The target is an AlpA family transcriptional regulator from an unclassified Acidovorax, and the binder is a nanobody.

Target sequence: MHASSAIEASGTRILRLPDTLKKTGLSKSGIYQRIRARTFPQPVRLGARAVGFVEREVDAFLSELMAKRTHAEGAKR

Starting design: QVQLVESGGGLVQAGGSLRLSCAASGRTFSTYNMAWFRQAPGKEREFVAAVVFQDITFYADSVKGRFTISRDNAKNTVFLQMNSLKPEDTAVYYCAAADFDFDIGDPSLAEYWGQGTQVTVSS

Residues are numbered sequentially along each chain, without antibody numbering. All structures and outcomes here are computed, and none has been tested experimentally.

The nanobody starts with CDR1 against the target helix bearing Ser29, Tyr32 and Arg36. CDR2 covers a largely hydrophobic patch around target Ile35, Pro43 and Val51, while CDR3 reaches from target Arg16 and Lys28 to the Arg49 loop. Each trial mutates the parent sequence, meaning the best design so far.

## Trial 1

Problem: CDR2's Gln54 packs on target Arg36. CDR3's Ile104 packs on target Arg49 and Ala50, with a backbone hydrogen bond to Arg49. What does Q54D+I104D do?

Solution: Predicted affinity is about unchanged, so the parent stays. Aspartates could pair with the arginines, but no reliable pose emerges to show it.

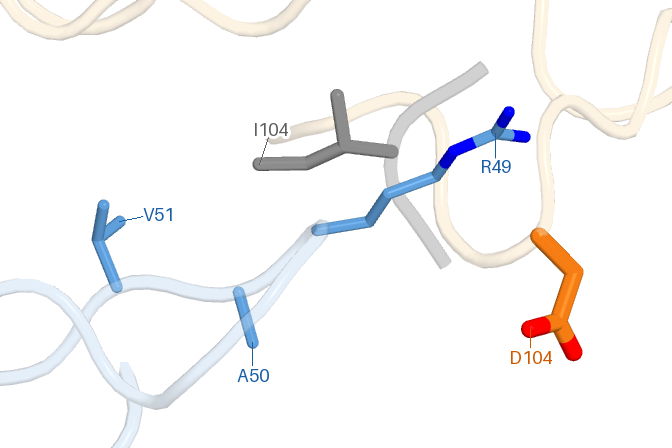
I104D overlaid on the parent's pose near Arg49, Ala50 and Val51, with the old side chain gray, the new one orange and target residues blue. Throughout, dashed lines are the polar contacts of just the one model drawn; the description keeps to bonds found in a majority of the models.

## Trial 2

Problem: In CDR3, Asp101 touches target Arg16, Leu17 and Pro18, and Phe102 rests on Pro18. How does D101G+F102R fare?

Solution: The pair is expected to reduce affinity and is dropped. Its placement is uncertain, but added positive charge may be unwelcome near target Arg16.

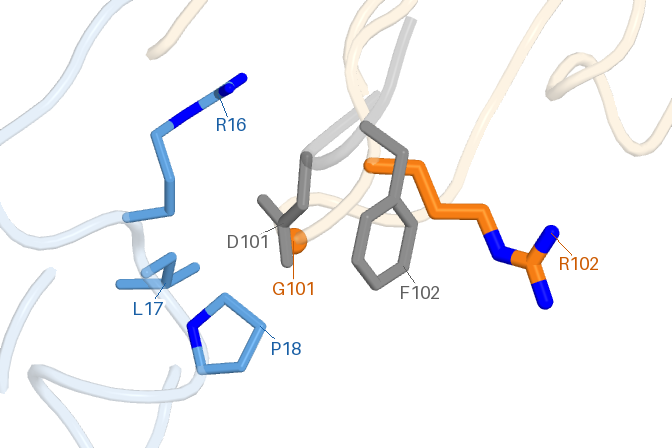
D101G+F102R beside target Arg16, Leu17 and Pro18.

## Trial 3

Problem: CDR2's Phe53 nestles among target Tyr32, Ile35, Pro43, Val51 and Phe53. What happens when F53G+F102G removes both this ring and the one on target Pro18?

Solution: Little change in affinity is predicted, and the parent is retained. With no dependable pose, this tolerance goes unexplained.

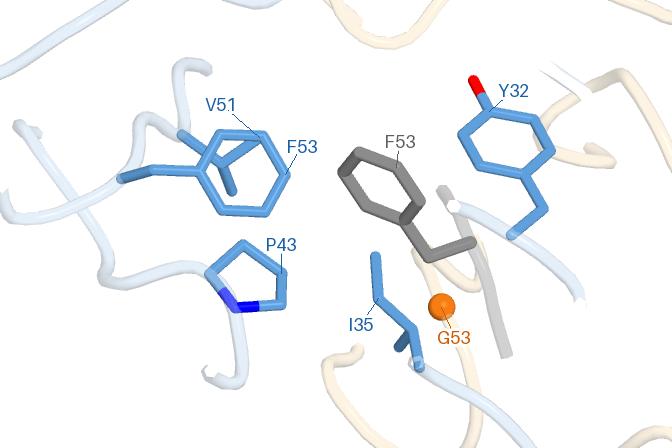
F53G among target Tyr32, Ile35, Pro43, Val51 and Phe53.

## Trial 4

Problem: F102W enlarges the binder's ring on target Pro18. Does size matter here?

Solution: Expected affinity stays roughly level, and the mutation is left behind. The model cannot place this variant with confidence.

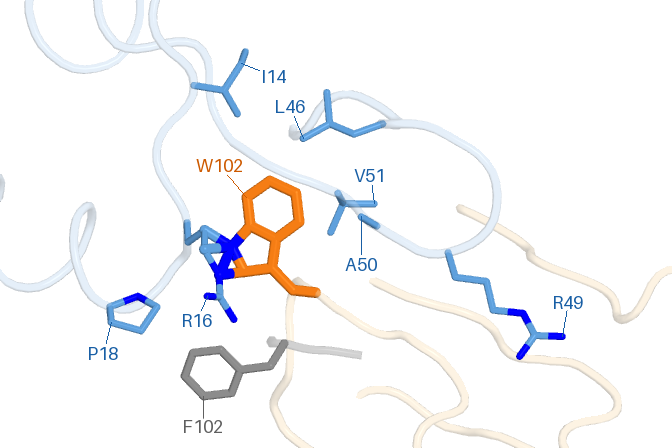
F102W near target Arg16, Pro18 and Arg49.

## Trial 5

Problem: Beside the binder's Phe102, which lies on target Pro18, Asp103 grazes target Arg49. What follows from F102Y+D103Q?

Solution: This is expected to enhance affinity and becomes the parent sequence. Tyr102 makes a backbone hydrogen bond to target Arg16, while Gln103 still only brushes Arg49. The bond may steady CDR3, though neither mutation can be credited alone.

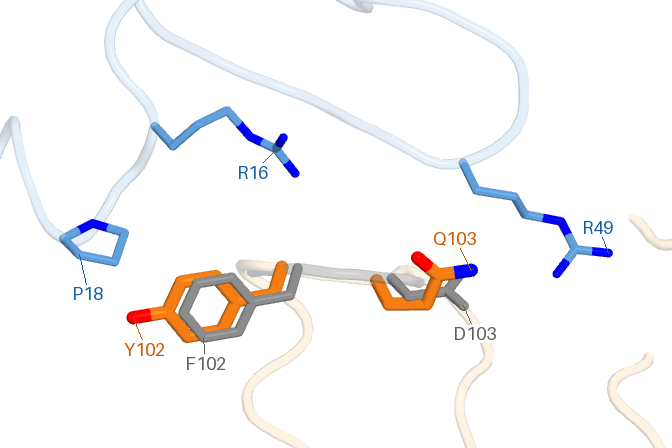
F102Y+D103Q with target Arg16, Pro18 and Arg49.

## Trial 6

Problem: The binder's Phe53 sits in the hydrophobic patch, while CDR3's Leu109 has no lasting target contact. What about F53Y+L109D?

Solution: Affinity is predicted to rise, and both mutations are carried forward. Tyr53 keeps the same neighbours, Asp109 makes no steady contact, and the binder's Ile56 and Phe58 lose target Val51. These contacts do not explain the gain.

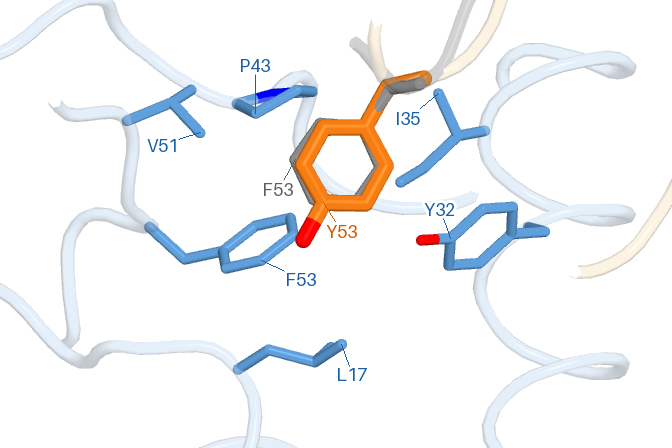
F53Y amid target Tyr32, Ile35, Pro43, Val51 and Phe53.

## Trial 7

Problem: CDR1's Ser30 now skims target Tyr32 and Arg36, and the binder's Ile104 holds target Arg49 through packing and backbone hydrogen bonds. How does S30G+I104Y compare?

Solution: It is expected to reduce affinity, so the parent stands. Gly30 gains a backbone hydrogen bond to Arg36, Tyr104 keeps the Arg49 contacts, and the binder's Ile56 and Phe58 regain Val51. Nothing there accounts for the decline.

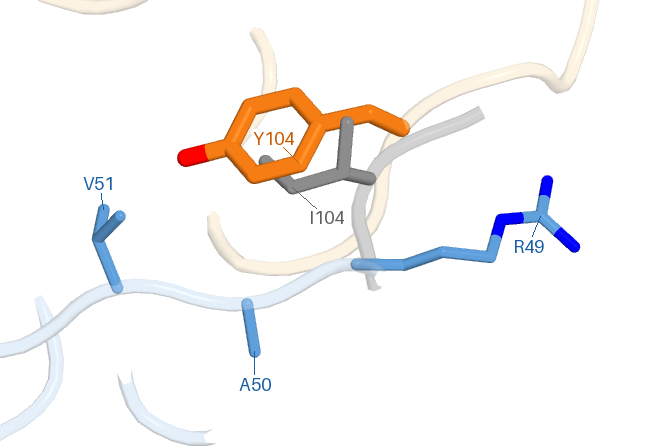
I104Y beside target Arg49, Ala50 and Val51.

## Trial 8

Problem: CDR3's Asp99 forms a salt bridge with target Lys28, and Ile104 lies against target Arg49. What comes of D99V+I104R?

Solution: A large fall in predicted affinity rules it out. No trustworthy pose results, but losing the bridge and putting arginine beside Arg49 could both contribute.

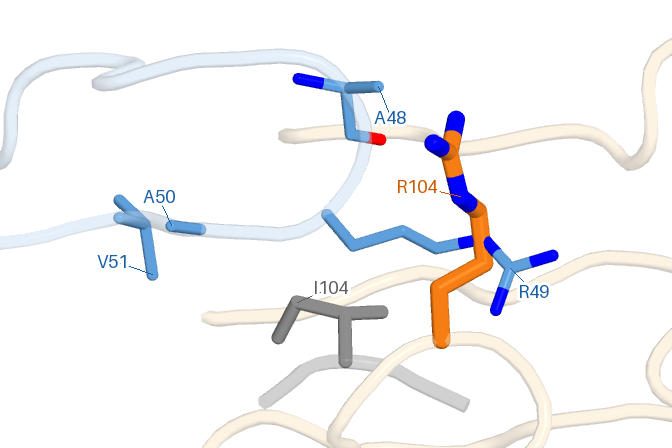
I104R overlaid on the parent's pose near target Ala48, Arg49, Ala50 and Val51.

## Trial 9

Problem: CDR2's Phe58 packs on target Arg45, Ala48 and Arg49. What does the larger ring of F58W bring?

Solution: This single mutation is expected to reduce affinity sharply and is discarded. The pose becomes uncertain, perhaps because this target loop closely fits phenylalanine.

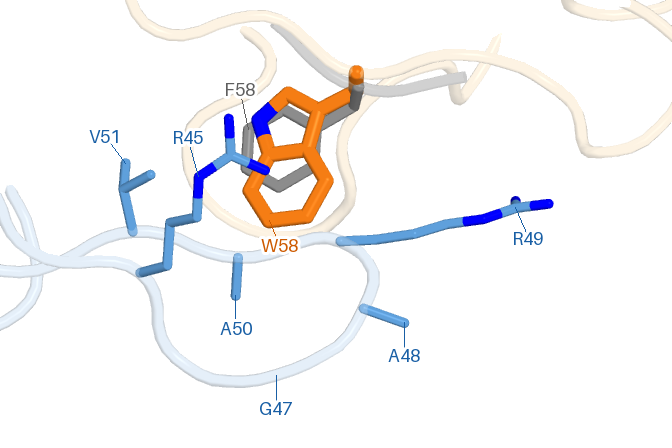
F58W against the target stretch from Arg45 to Val51.

## Trial 10

Problem: CDR1's Asn33 hydrogen-bonds to target Tyr32, and the binder's Phe58 lies along the Arg49 loop. What is the effect of N33G+F58L?

Solution: Modelled affinity drops steeply, and the parent remains. There is no convincing pose, and either the missing hydrogen bond or the missing ring could be responsible.

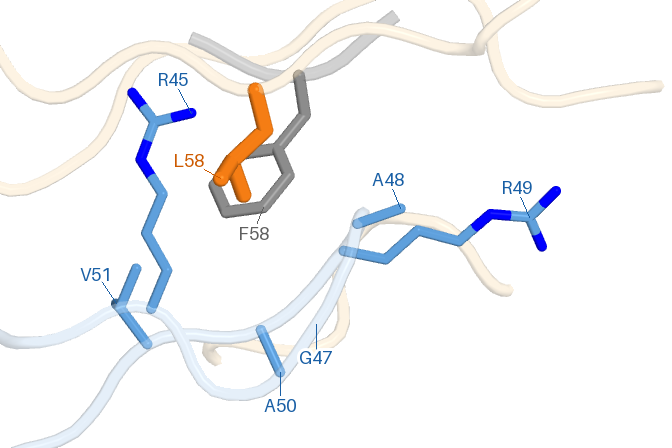
F58L near target Arg45, Ala48 and Arg49.

## Trial 11

Problem: The binder's Phe58 and Ile104 both pack on target Arg49. How do the smaller side chains of F58L+I104V perform?

Solution: They are expected to reduce affinity greatly and are not kept. The pose is unresolved, but shrinking both may leave Arg49 poorly supported.

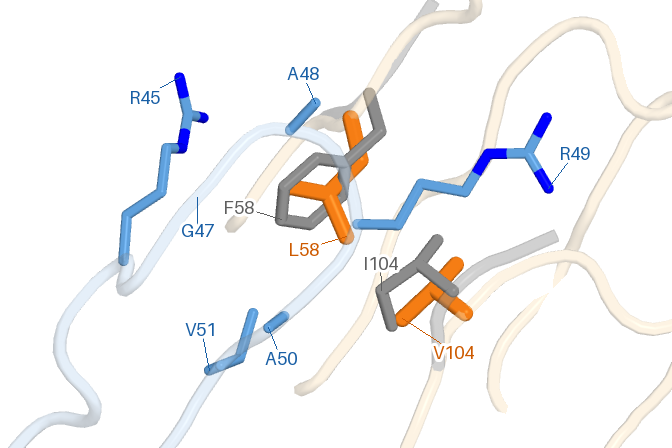
F58L+I104V around target Arg45, Ala48, Arg49 and Val51.

## Trial 12

Problem: CDR1's Thr31 touches target Ser29, while the binder's Ile104 contacts target Arg49. Where does T31P+I104M lead?

Solution: Much weaker binding is predicted, so the parent is unchanged. No firm pose emerges. Proline might distort CDR1, or flexible methionine might pack less snugly.

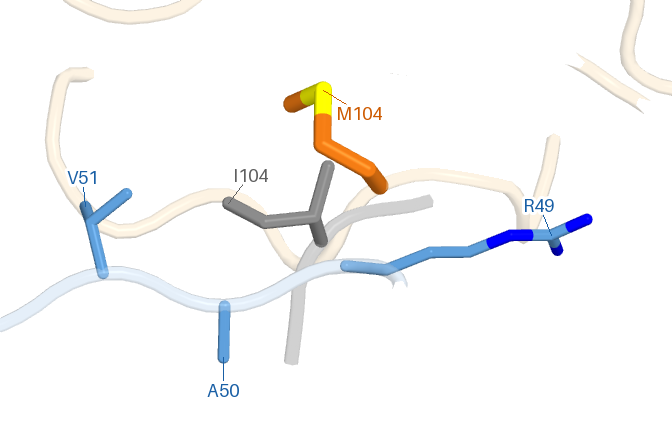
I104M next to target Arg49, Ala50 and Val51.

## Trial 13

Problem: The binder's Asp99 packs on target Lys28 and pairs with its charge. What does D99Y do?

Solution: It is expected to enhance affinity greatly and joins the parent sequence. Tyr99 gives up the salt bridge but packs on target Lys28, Ser29 and Tyr32. The binder's Thr31 reaches target Gln33, and its Tyr32 and Gln54 gain backbone hydrogen bonds to target Tyr32, although its Asn33 loses a hydrogen bond there. The broad ring probably seats the nanobody better against this helix.

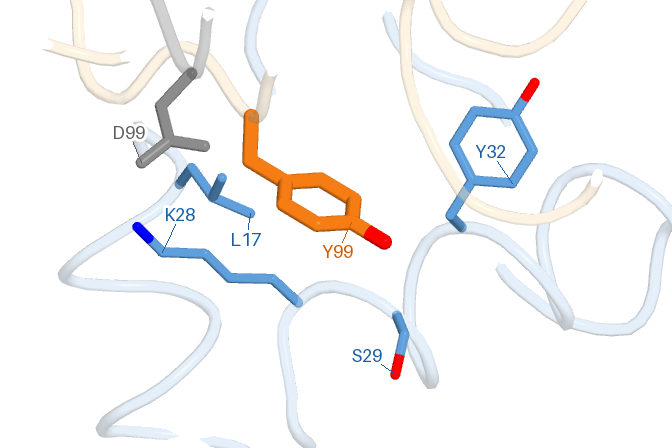
D99Y with target Leu17, Lys28, Ser29 and Tyr32.

## Trial 14

Problem: The binder's Tyr99 lies on that helix, and its Phe100 lightly touches target Leu17. What results from Y99G+F100E?

Solution: Predicted affinity plunges, and the pair is set aside. No reliable pose remains, plausibly because glycine cannot cover the helix, though glutamate near a leucine may also cost something.

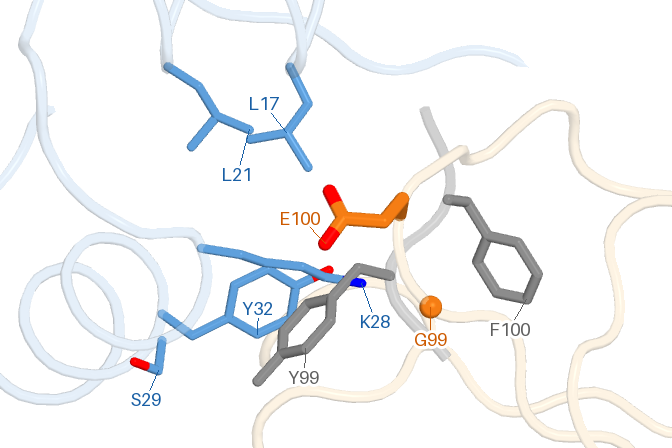
Y99G+F100E near target Leu17, Lys28, Ser29 and Tyr32.

## Trial 15

Problem: Y99Q+I104W changes the binder's ring on target Lys28, Ser29 and Tyr32, along with its isoleucine on target Arg49. How does it do?

Solution: It is expected to reduce affinity markedly, so the parent holds. Gln99 packs only on Lys28 and makes a backbone hydrogen bond to target Tyr32, while Trp104 hardly reaches Arg49. The binder's Asn33 regains its bond, but the contacts gained elsewhere with D99Y vanish. Both sites probably loosen.

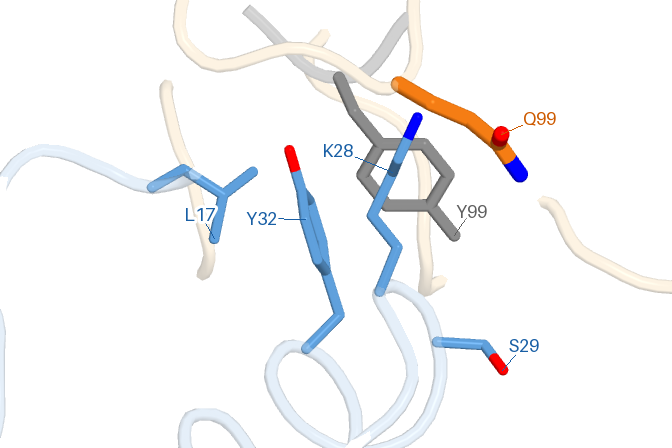
Y99Q beside target Lys28, Ser29 and Tyr32.

## Trial 16

Problem: CDR2's Ile56 packs on target Pro43 and Val51, and Phe58 on target Arg45 and Ala48 through Val51. What does I56N+F58Y change?

Solution: Far lower affinity is predicted, and neither mutation is adopted. The pose is doubtful, but polar groups may suit these mostly nonpolar contacts poorly.

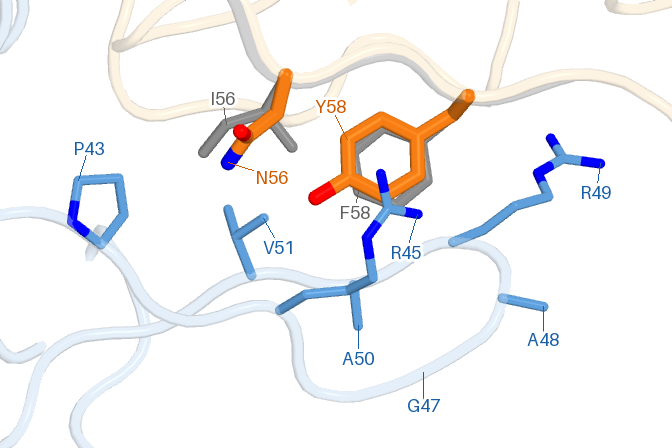
I56N+F58Y overlaid on the parent's pose near target Pro43, Arg45, Arg49 and Val51.

## Trial 17

Problem: The binder's Tyr99 covers target Lys28, Ser29 and Tyr32, while its Tyr102 contacts target Arg16 and Pro18. How does Y99E+Y102F fare?

Solution: The pair is expected to reduce affinity substantially and is rejected. It yields no dependable pose. Glutamate could pair with Lys28 but probably cannot replace the ring's packing, and the lost hydroxyl at 102 may also matter.

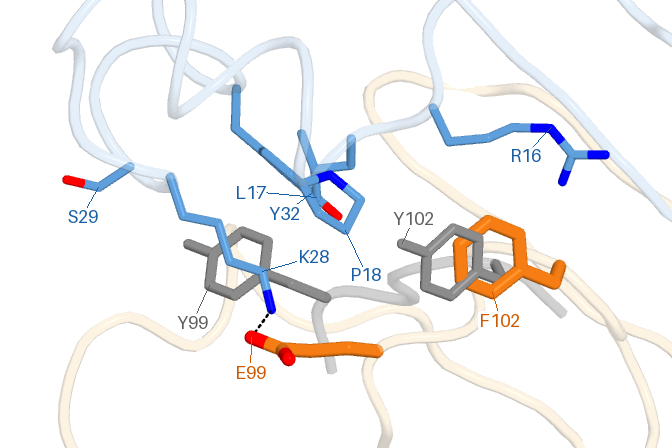
Y99E+Y102F near target Arg16, Pro18, Lys28 and Tyr32.

## The overall best design

The best design comes from trial 13 and carries F53Y+D99Y+F102Y+D103Q+L109D. Its interface is confidently modelled, and its predicted affinity is far above the starting design's.

Final sequence: QVQLVESGGGLVQAGGSLRLSCAASGRTFSTYNMAWFRQAPGKEREFVAAVVYQDITFYADSVKGRFTISRDNAKNTVFLQMNSLKPEDTAVYYCAAAYFDYQIGDPSDAEYWGQGTQVTVSS

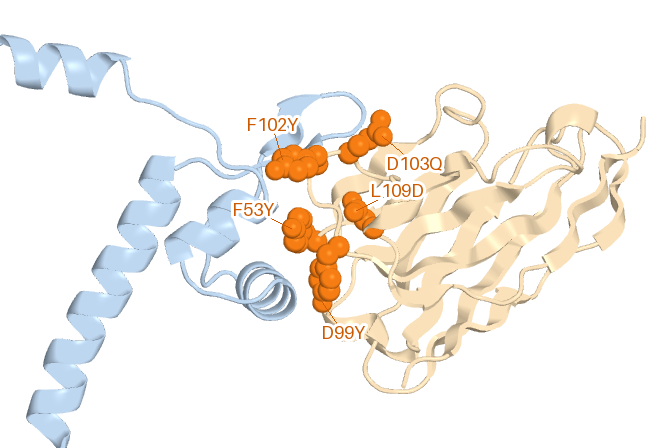
The final complex, with the target pale blue, the binder pale orange and the mutated side chains as orange spheres.

## What this target wants

The predictions most clearly favor tyrosine at binder position 99, spread over target Lys28, Ser29 and Tyr32. The binder's Asp101 supplies a salt bridge to Lys28 in the final model.

They also favor keeping the binder's Phe58 and Ile104 against the target's Arg49 loop, with nonpolar Ile56 on target Pro43 and Val51. Binder Tyr53 suits the hydrophobic patch and Tyr102 suits target Arg16 and Pro18, although each arrived with a second mutation.

The predictions argue against tryptophan at binder position 58. Less certainly, since these changes came in pairs, they discourage other replacements at 58 or 104, giving up the ring at 99, and placing arginine beside the target's own arginines.